# Minibinder mutations against an ArsR family transcriptional regulator

The target is an ArsR family transcriptional regulator from a Candidatus Bathyarchaeota archaeon.

Target sequence: MLKILFGDNALTKILDFFLENRFWDYTKTDVAREAEVSRVQLYRVWPILEKLRIVKPSRKIGATVLYKANTESPIFKKLSELALEIASKAHEETIKEEEKVAVPVEA

Starting binder sequence: MSKKLIKKYKELAKLVEKYVKEPELQKQLEDLGKEAKKSPKEIRKKLEEFMEGFDFLRRKIEEESGASPKDLKIIKKIQKKLSKFYFLLAAAQ

Predicted complex (target, then binder):
């Protein structure tokens, strides 16, 4: 997750949200709620995401536009690779801790 | 799968069994659980197939006039569990 490396702020919260939730689309209100950022913070960050093509429109329900991660964006792909490497390092440490603590207990 | 991954799979499977009536989706997730020996990459690909089928169902329900608020909340809950499980599988690669 990018917040581990770059700090826990509105930009990294929203980036991590889309990196972890790339299969679904969301309204901006849903993004703000789920990423735990204010609507003001979301509107401040959102132009950056559009400019770098990290997000794209997906569909409309009524007048409301839903957005999703732009998985074809070269910037999104590189962010995804970085996020996976960070998470893979954290997962590797979790497995080592399980081996140290757990004498095998039947699942 | 690690203990953490098995726990997440079981949480997801319980919700899908209770709330997702489509037999093909239930079977896909059950079959994924039977593949516990496979690599996280292989399990992830099978999960992607389930997510595609669930996405089709989800879109139909969300676009349906008069969709139940309860069904919409359950859909969001399942989406969160799927995303978490998928990300943990990707991180375990």
């Amino acid at each position: 997750m990018l917040k581990i490396l770059f700090g826990d702020n509105a930009l990294t919260k929203i980036l991590d949200f889309f990196l972890e939730n790339r299969f679904w689309d969301y309204t901006k209100t849903d993004v703000a709620r789920e990423a735990e950022v204010s609507r003001v913070q979301l509107y401040r960050v959102w132009p950056i995401l559009e400019k770098l093509r990290i997000v794209k429109p997906s569909r409309k329900i009524g007048a409301t536009v839903l957005y999703k991660a732009n998985t074809e964006s070269p910037i999104f792909k590189k962010l995804s690779e970085l996020a996976l490497e960070i998470a893979s390092k954290a997962h590797e440490e979790t497995i080592k801790e399980e081996e140290k603590v757990a004498v095998p207990v039947e699942a | 799968m690690s203990k953490k991954l098995i726990k997440k799979y079981k949480e997801l499977a319980k919700l899908v069994e209770k709330y997702v009536k489509e037999p093909e989706l239930q079977k896909q997730l059950e079959d994924l659980g039977k593949e516990a020996k496979k690599s996280p990459k292989e399990i992830r690909k099978k999960l992607e197939e389930f997510m595609e089928g669930f996405d089709f169902l989800r879109r139909k329900i969300e676009e349906e006039s008069g969709a139940s608020p309860k069904d919409l909340k359950i859909i969001k809950k399942i989406q969160k569990k799927l995303s978490k499980f998928y990300f943990l599988l990707a991180a375990a690669q």

All structures and outcomes here are a model's predictions, not laboratory measurements.

## Trial 1: A90M

Binder A90, in helix 4, rests against target L84. A90M is predicted to strengthen binding to the target, and the variant becomes the current lead. Methionine keeps the L84 contact and also reaches target R22, while binder E48 slips away from target F23. The longer, flexible side chain probably covers surface that alanine leaves open.

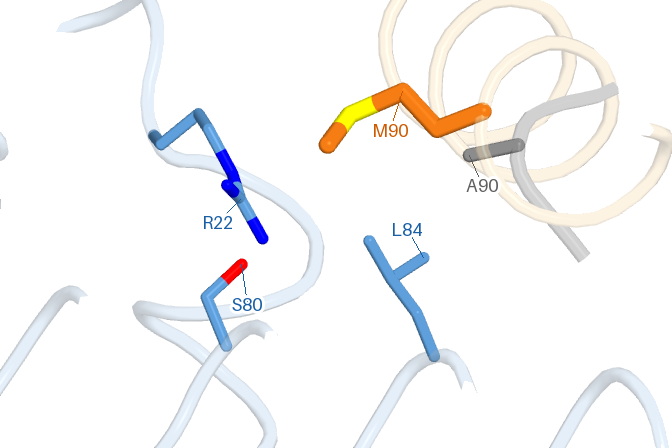
A90M beside target R22, S80 and L84, with the old side chain in gray, the new one in orange and target residues in blue. Throughout, dashed lines are the polar contacts of just the one model drawn; the text follows the consensus of the predictions, so the two can differ.

## Trial 2: D55L

Binder D55, in helix 3, lies against target W24. In silico, D55L should lower affinity, so it is dropped. Leucine still touches W24 and binder E52 gains contact with target F23, but binder E63 loses its salt bridge to target R59. The aspartate may help organize nearby charged side chains, which leucine cannot do.

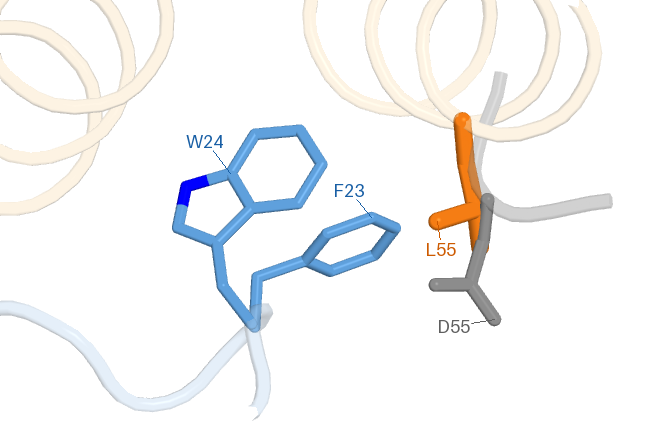
D55L with target F23 and W24.

## Trial 3: D55S

Binder D55, next to target W24, now becomes a small, polar serine. The D55S substitution sharply reduces predicted affinity and is discarded. The W24 contact survives, while binder M90 loses target R22. Leucine and serine both remove a negative charge, so that charge may matter, although the contacts do not explain the size of this loss.

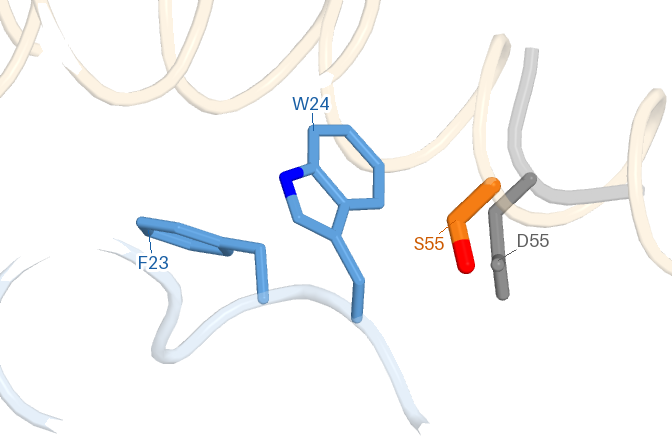
D55S with target F23 and W24.

## Trial 4: E48L+K80L

Binder E48, in helix 3, only grazes target F23, and binder K80, in helix 4, forms a salt bridge with target E34. With E48L+K80L in place, modelled binding is weaker than for the current lead, which stays.

The leucines contact F23 and E34 respectively. Binder E52 and D55 also meet target F23, and binder K84 pairs with target E20. Leaving the target's acidic E34 beside a nonpolar side chain may outweigh these gains, but the two mutations are not tested separately.

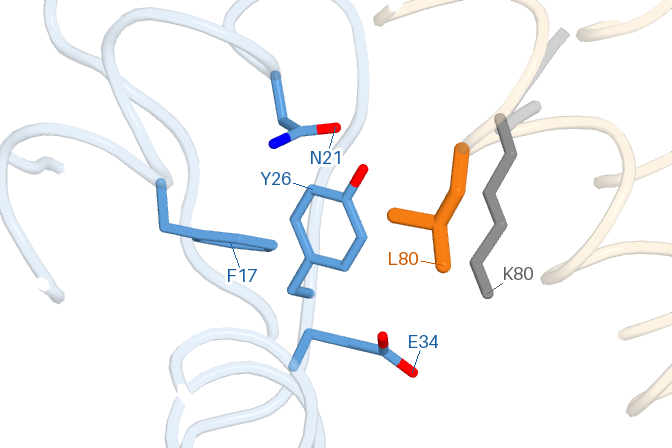
K80L with target F17, N21, Y26 and E34.

## Trial 5: S83N

Binder S83, in helix 4, sits against target N21 and hydrogen bonds to both N21 and W24 in the same target loop. By the model's reckoning, the S83N variant is a much weaker binder than the current lead, and it is set aside.

Asparagine keeps these hydrogen bonds, but binder Q79 loses its backbone hydrogen bond with target W24. Binder F87 and M90 also lose target L84 and R22 respectively. The larger side chain may keep helix 4 from seating closely.

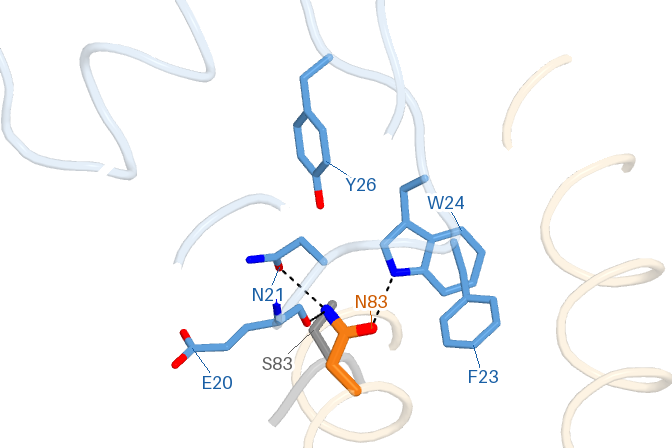
S83N with target E20, N21, F23, W24 and Y26.

## Trial 6: Q79M

Binder Q79, in helix 4, touches target W24 and shares a backbone hydrogen bond with it. From what the model says, Q79M likely enhances binding, and it joins A90M in the current lead. Methionine preserves both interactions and adds target Y26, while binder E52 picks up target F23. A flexible, nonpolar chain plausibly suits the aromatic rings of W24 and Y26 better than a polar amide does.

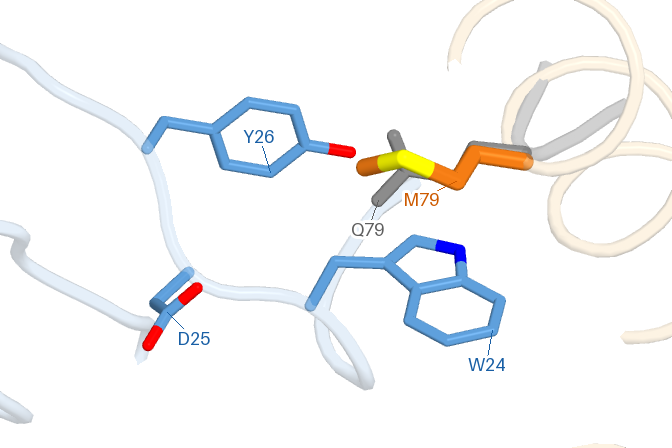
Q79M with target W24, D25 and Y26.

## Trial 7: E62D+M79F

Binder E62, in helix 3, forms a salt bridge with target R59, and binder M79 lies against target W24 and Y26. E62D+M79F is predicted to weaken binding greatly, and neither mutation is kept. The model cannot place this variant reliably, so its contacts are unknown. A shorter acid might fall short of the arginine, or a rigid ring might crowd the target's aromatics, and this trial cannot tell which.

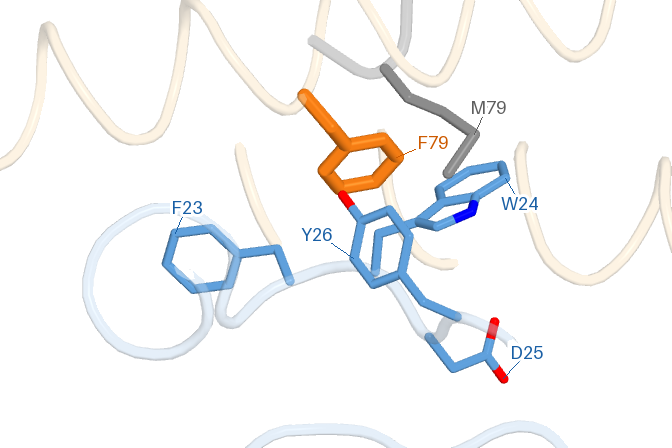
M79F with target F23, W24, D25 and Y26.

## Trial 8: D55N+F87I

Binder D55 touches target W24, while binder F87, in helix 4, spans target M1, E20, L84 and A87. In silico, D55N+F87I should lower affinity substantially, so the current lead stands.

Asparagine still meets W24, but isoleucine retains only E20. Binder E48 and Y86 replace E52 against target F23, binder E63 loses target I61, and the salt bridge from binder K76 to target D30 disappears. Both the lost ring at 87 and the lost charge at 55 could contribute.

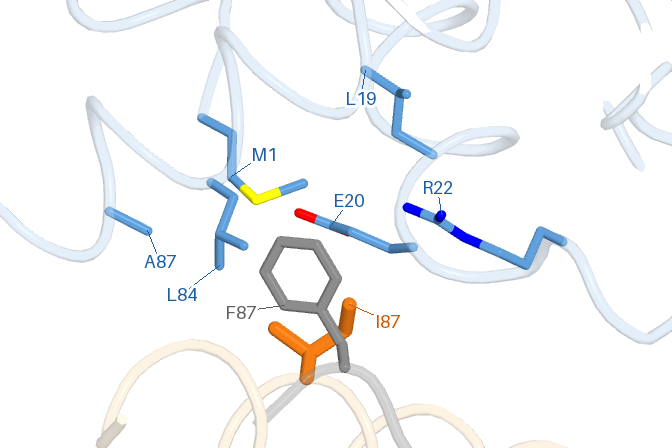
F87I with target M1, L19, E20, R22, L84 and A87.

## Trial 9: L82P+S83D

In helix 4, binder L82 contacts target W24, and binder S83 hydrogen bonds to target N21 and W24. The L82P+S83D pair greatly reduces computed affinity and is dropped. No dependable bound arrangement emerges. Proline tends to disrupt a helix, and aspartate would bring a negative charge near target E20, so either could be responsible.

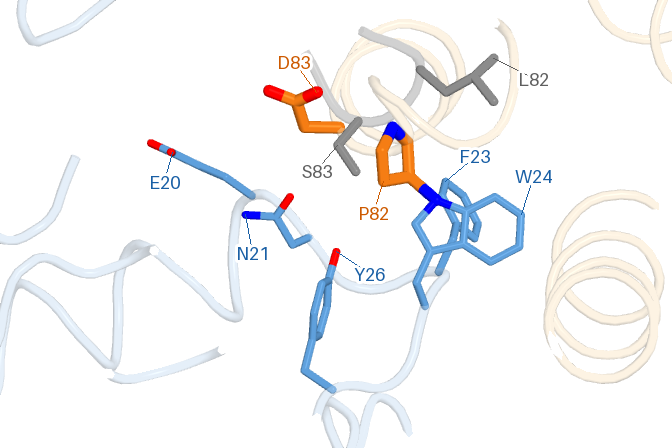
L82P+S83D with target E20, N21, F23, W24 and Y26.

## Trial 10: L29I+Y86Q

Binder L29, in helix 2, has no consistent contact with the target, and binder Y86, in helix 4, leans on target R22. With L29I+Y86Q in place, predicted binding is stronger than for the current lead, and both mutations are carried forward.

Binder I29 likewise makes no lasting contact, and Q86 only brushes target R22 and F23. The contacts do not explain the gain, and neither mutation can be credited alone.

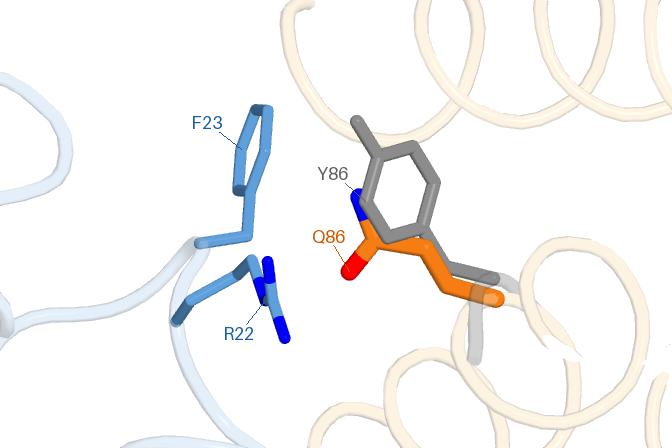
Y86Q with target R22 and F23.

## Trial 11: R58Y

Binder R58, in helix 3, lies against target W24 and holds target D25 through a salt bridge and a hydrogen bond to its backbone. It also sits near the like-charged target R59. By the model's reckoning, the R58Y variant is a weaker binder than the current lead, and it is not kept.

Tyrosine merely skims target R59, and binder E63 loses target R59 and I61. Relief from charge repulsion apparently does not repay the lost hold on target W24 and D25.

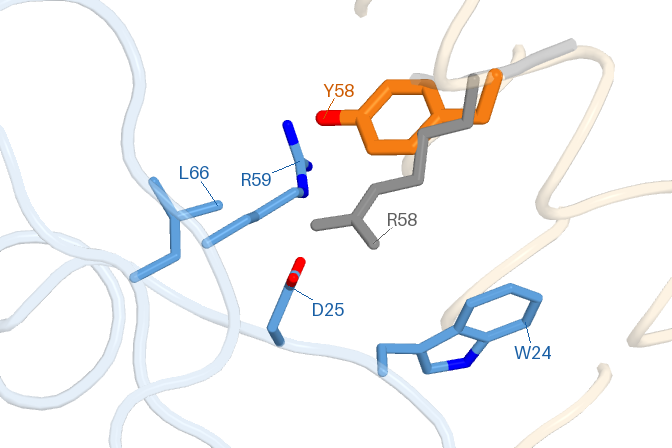
R58Y with target W24, D25, R59 and L66.

## Trial 12: F54Y

Binder F54, in helix 3, contacts target W24. From what the model says, F54Y likely has little effect on binding, so the current lead keeps phenylalanine. Tyrosine maintains the contact, suggesting that either ring serves. Binder R58 loses its W24 contact and its hydrogen bond to the target D25 backbone, and binder F87 loses target L19, at no evident net cost.

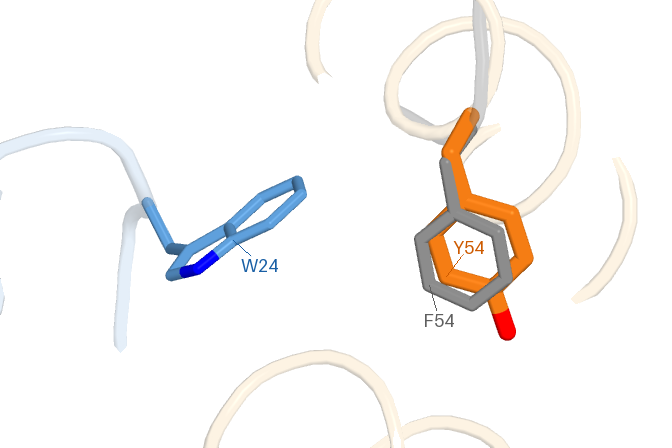
F54Y with target W24.

## Trial 13: R59V+F87L

Binder R59, in helix 3, forms a salt bridge with target D25 and touches the target's own R59 despite their like charges. Binder F87 covers target L19, E20, L84 and A87. R59V+F87L is expected to weaken binding and is discarded.

Valine touches target R59 but forms no salt bridge, and leucine reaches only target E20. This echoes isoleucine in trial 8 and suggests that spanning the patch takes a ring, though both trials include a second mutation.

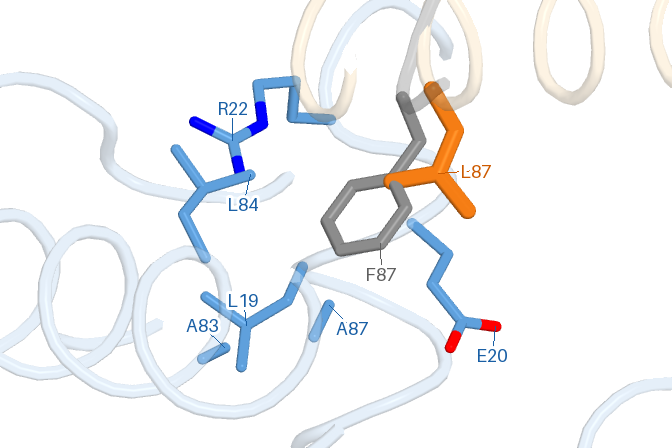
F87L with target L19, E20, R22, A83, L84 and A87.

## Trial 14: Q86Y+M90A

These mutations restore two starting residues. Binder Q86 lightly touches target R22 and F23, and binder M90 contacts target R22 and L84. In silico, Q86Y+M90A should lower affinity sharply, so neither is adopted.

Tyrosine settles against target F23, but alanine hardly reaches L84. Binder R58 loses its hydrogen bond to the target D25 backbone, and binder F87 loses target L19. Together with trial 1, this suggests that methionine's reach matters, although Q86Y may share the blame.

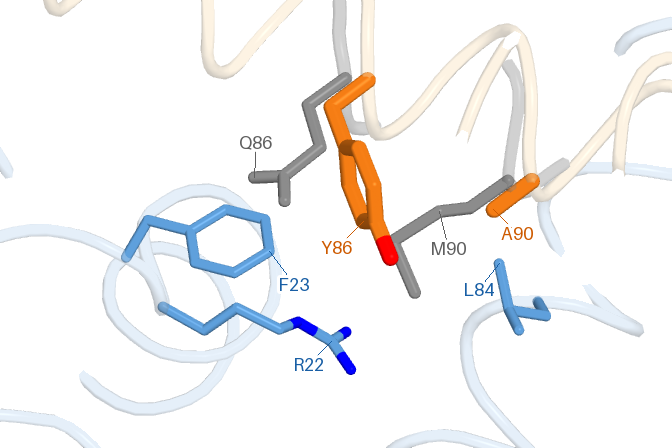
Q86Y+M90A with target R22, F23 and L84.

## Trial 15: R59N

Binder R59 pairs with target D25 while lying against the positively charged target R59. The R59N substitution is roughly neutral for predicted affinity, and the current lead is unchanged. Asparagine gives up the salt bridge and hydrogen bonds to target R59, while binder R58 loses contact with target W24. Trading repulsion for a hydrogen bond may offset the missing salt bridge.

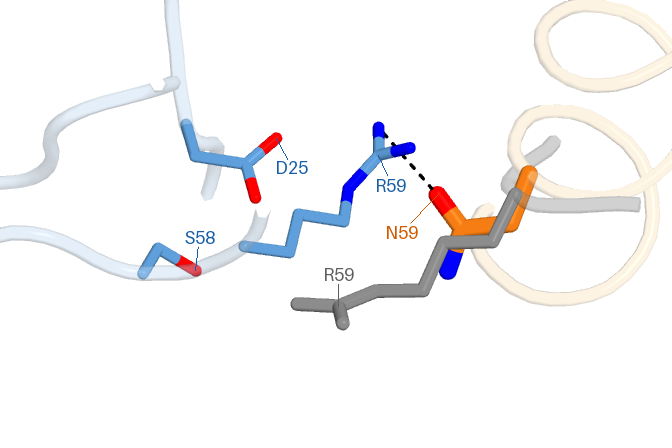
Binder R59N with target D25, S58 and R59.

## Trial 16: M79F

Binder M79 contacts target W24 and Y26 and has a backbone hydrogen bond with W24. With M79F alone in place, modelled binding is far weaker than for the current lead, so methionine stays. As in trial 7, the model finds no trustworthy placement, and this time E62D is absent. A rigid, bulky ring probably cannot fit where methionine and glutamine can bend.

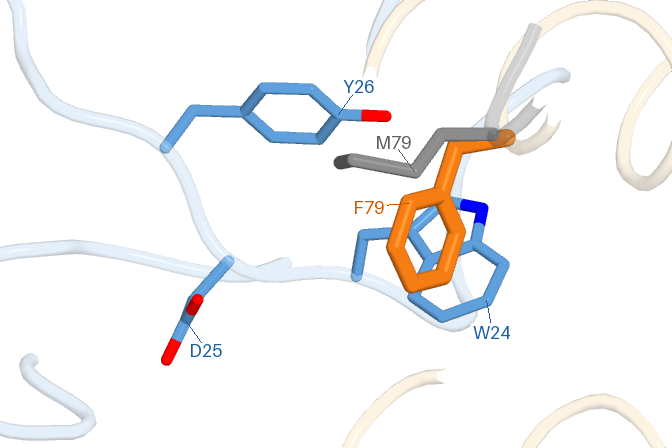
M79F laid onto the earlier design's pose, with target W24, D25 and Y26.

## The final design

The best design comes from trial 10 and carries L29I+Q79M+Y86Q+A90M. It is predicted to bind far more strongly than the starting binder, with a confidently modelled interface.

Final binder sequence: MSKKLIKKYKELAKLVEKYVKEPELQKQIEDLGKEAKKSPKEIRKKLEEFMEGFDFLRRKIEEESGASPKDLKIIKKIMKKLSKFQFLLMAAQ

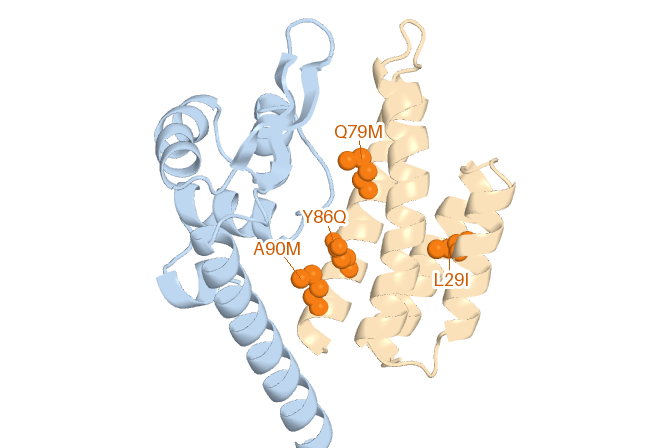
The final complex, with the target in pale blue, the binder in pale orange and the mutated side chains as orange spheres.

## What this target wants from a binder

The predictions favor a binder whose helices 3 and 4 enclose the target loop from N21 to Y26. Binder M51, F54, D55, R58, M79, L82 and S83 surround target W24. Position 79 does best with flexible, nonpolar methionine, 83 with small, hydrogen-bonding serine, and 55 with aspartate, while 54 accepts phenylalanine or tyrosine. Near target L84, the predictions favor methionine at binder position 90 and, less certainly, an aromatic ring at 87. Binder I29 and Q86 are supported only as a pair.

Charged residues flank this center. Binder R58 pairs with target D25, binder E62 and E63 with target R59, and binder K76 and K80 with target D30 and E34 respectively. Arginine is favored at binder position 58, whereas 59 tolerates asparagine.

The predictions argue against phenylalanine at 79, a larger residue at 83, tyrosine at 58, alanine at 90 and removing the charge at 55. On the weaker evidence of paired mutations, they also disfavor proline within helix 4, aliphatic replacements at 87 and swapping flanking charges for leucine.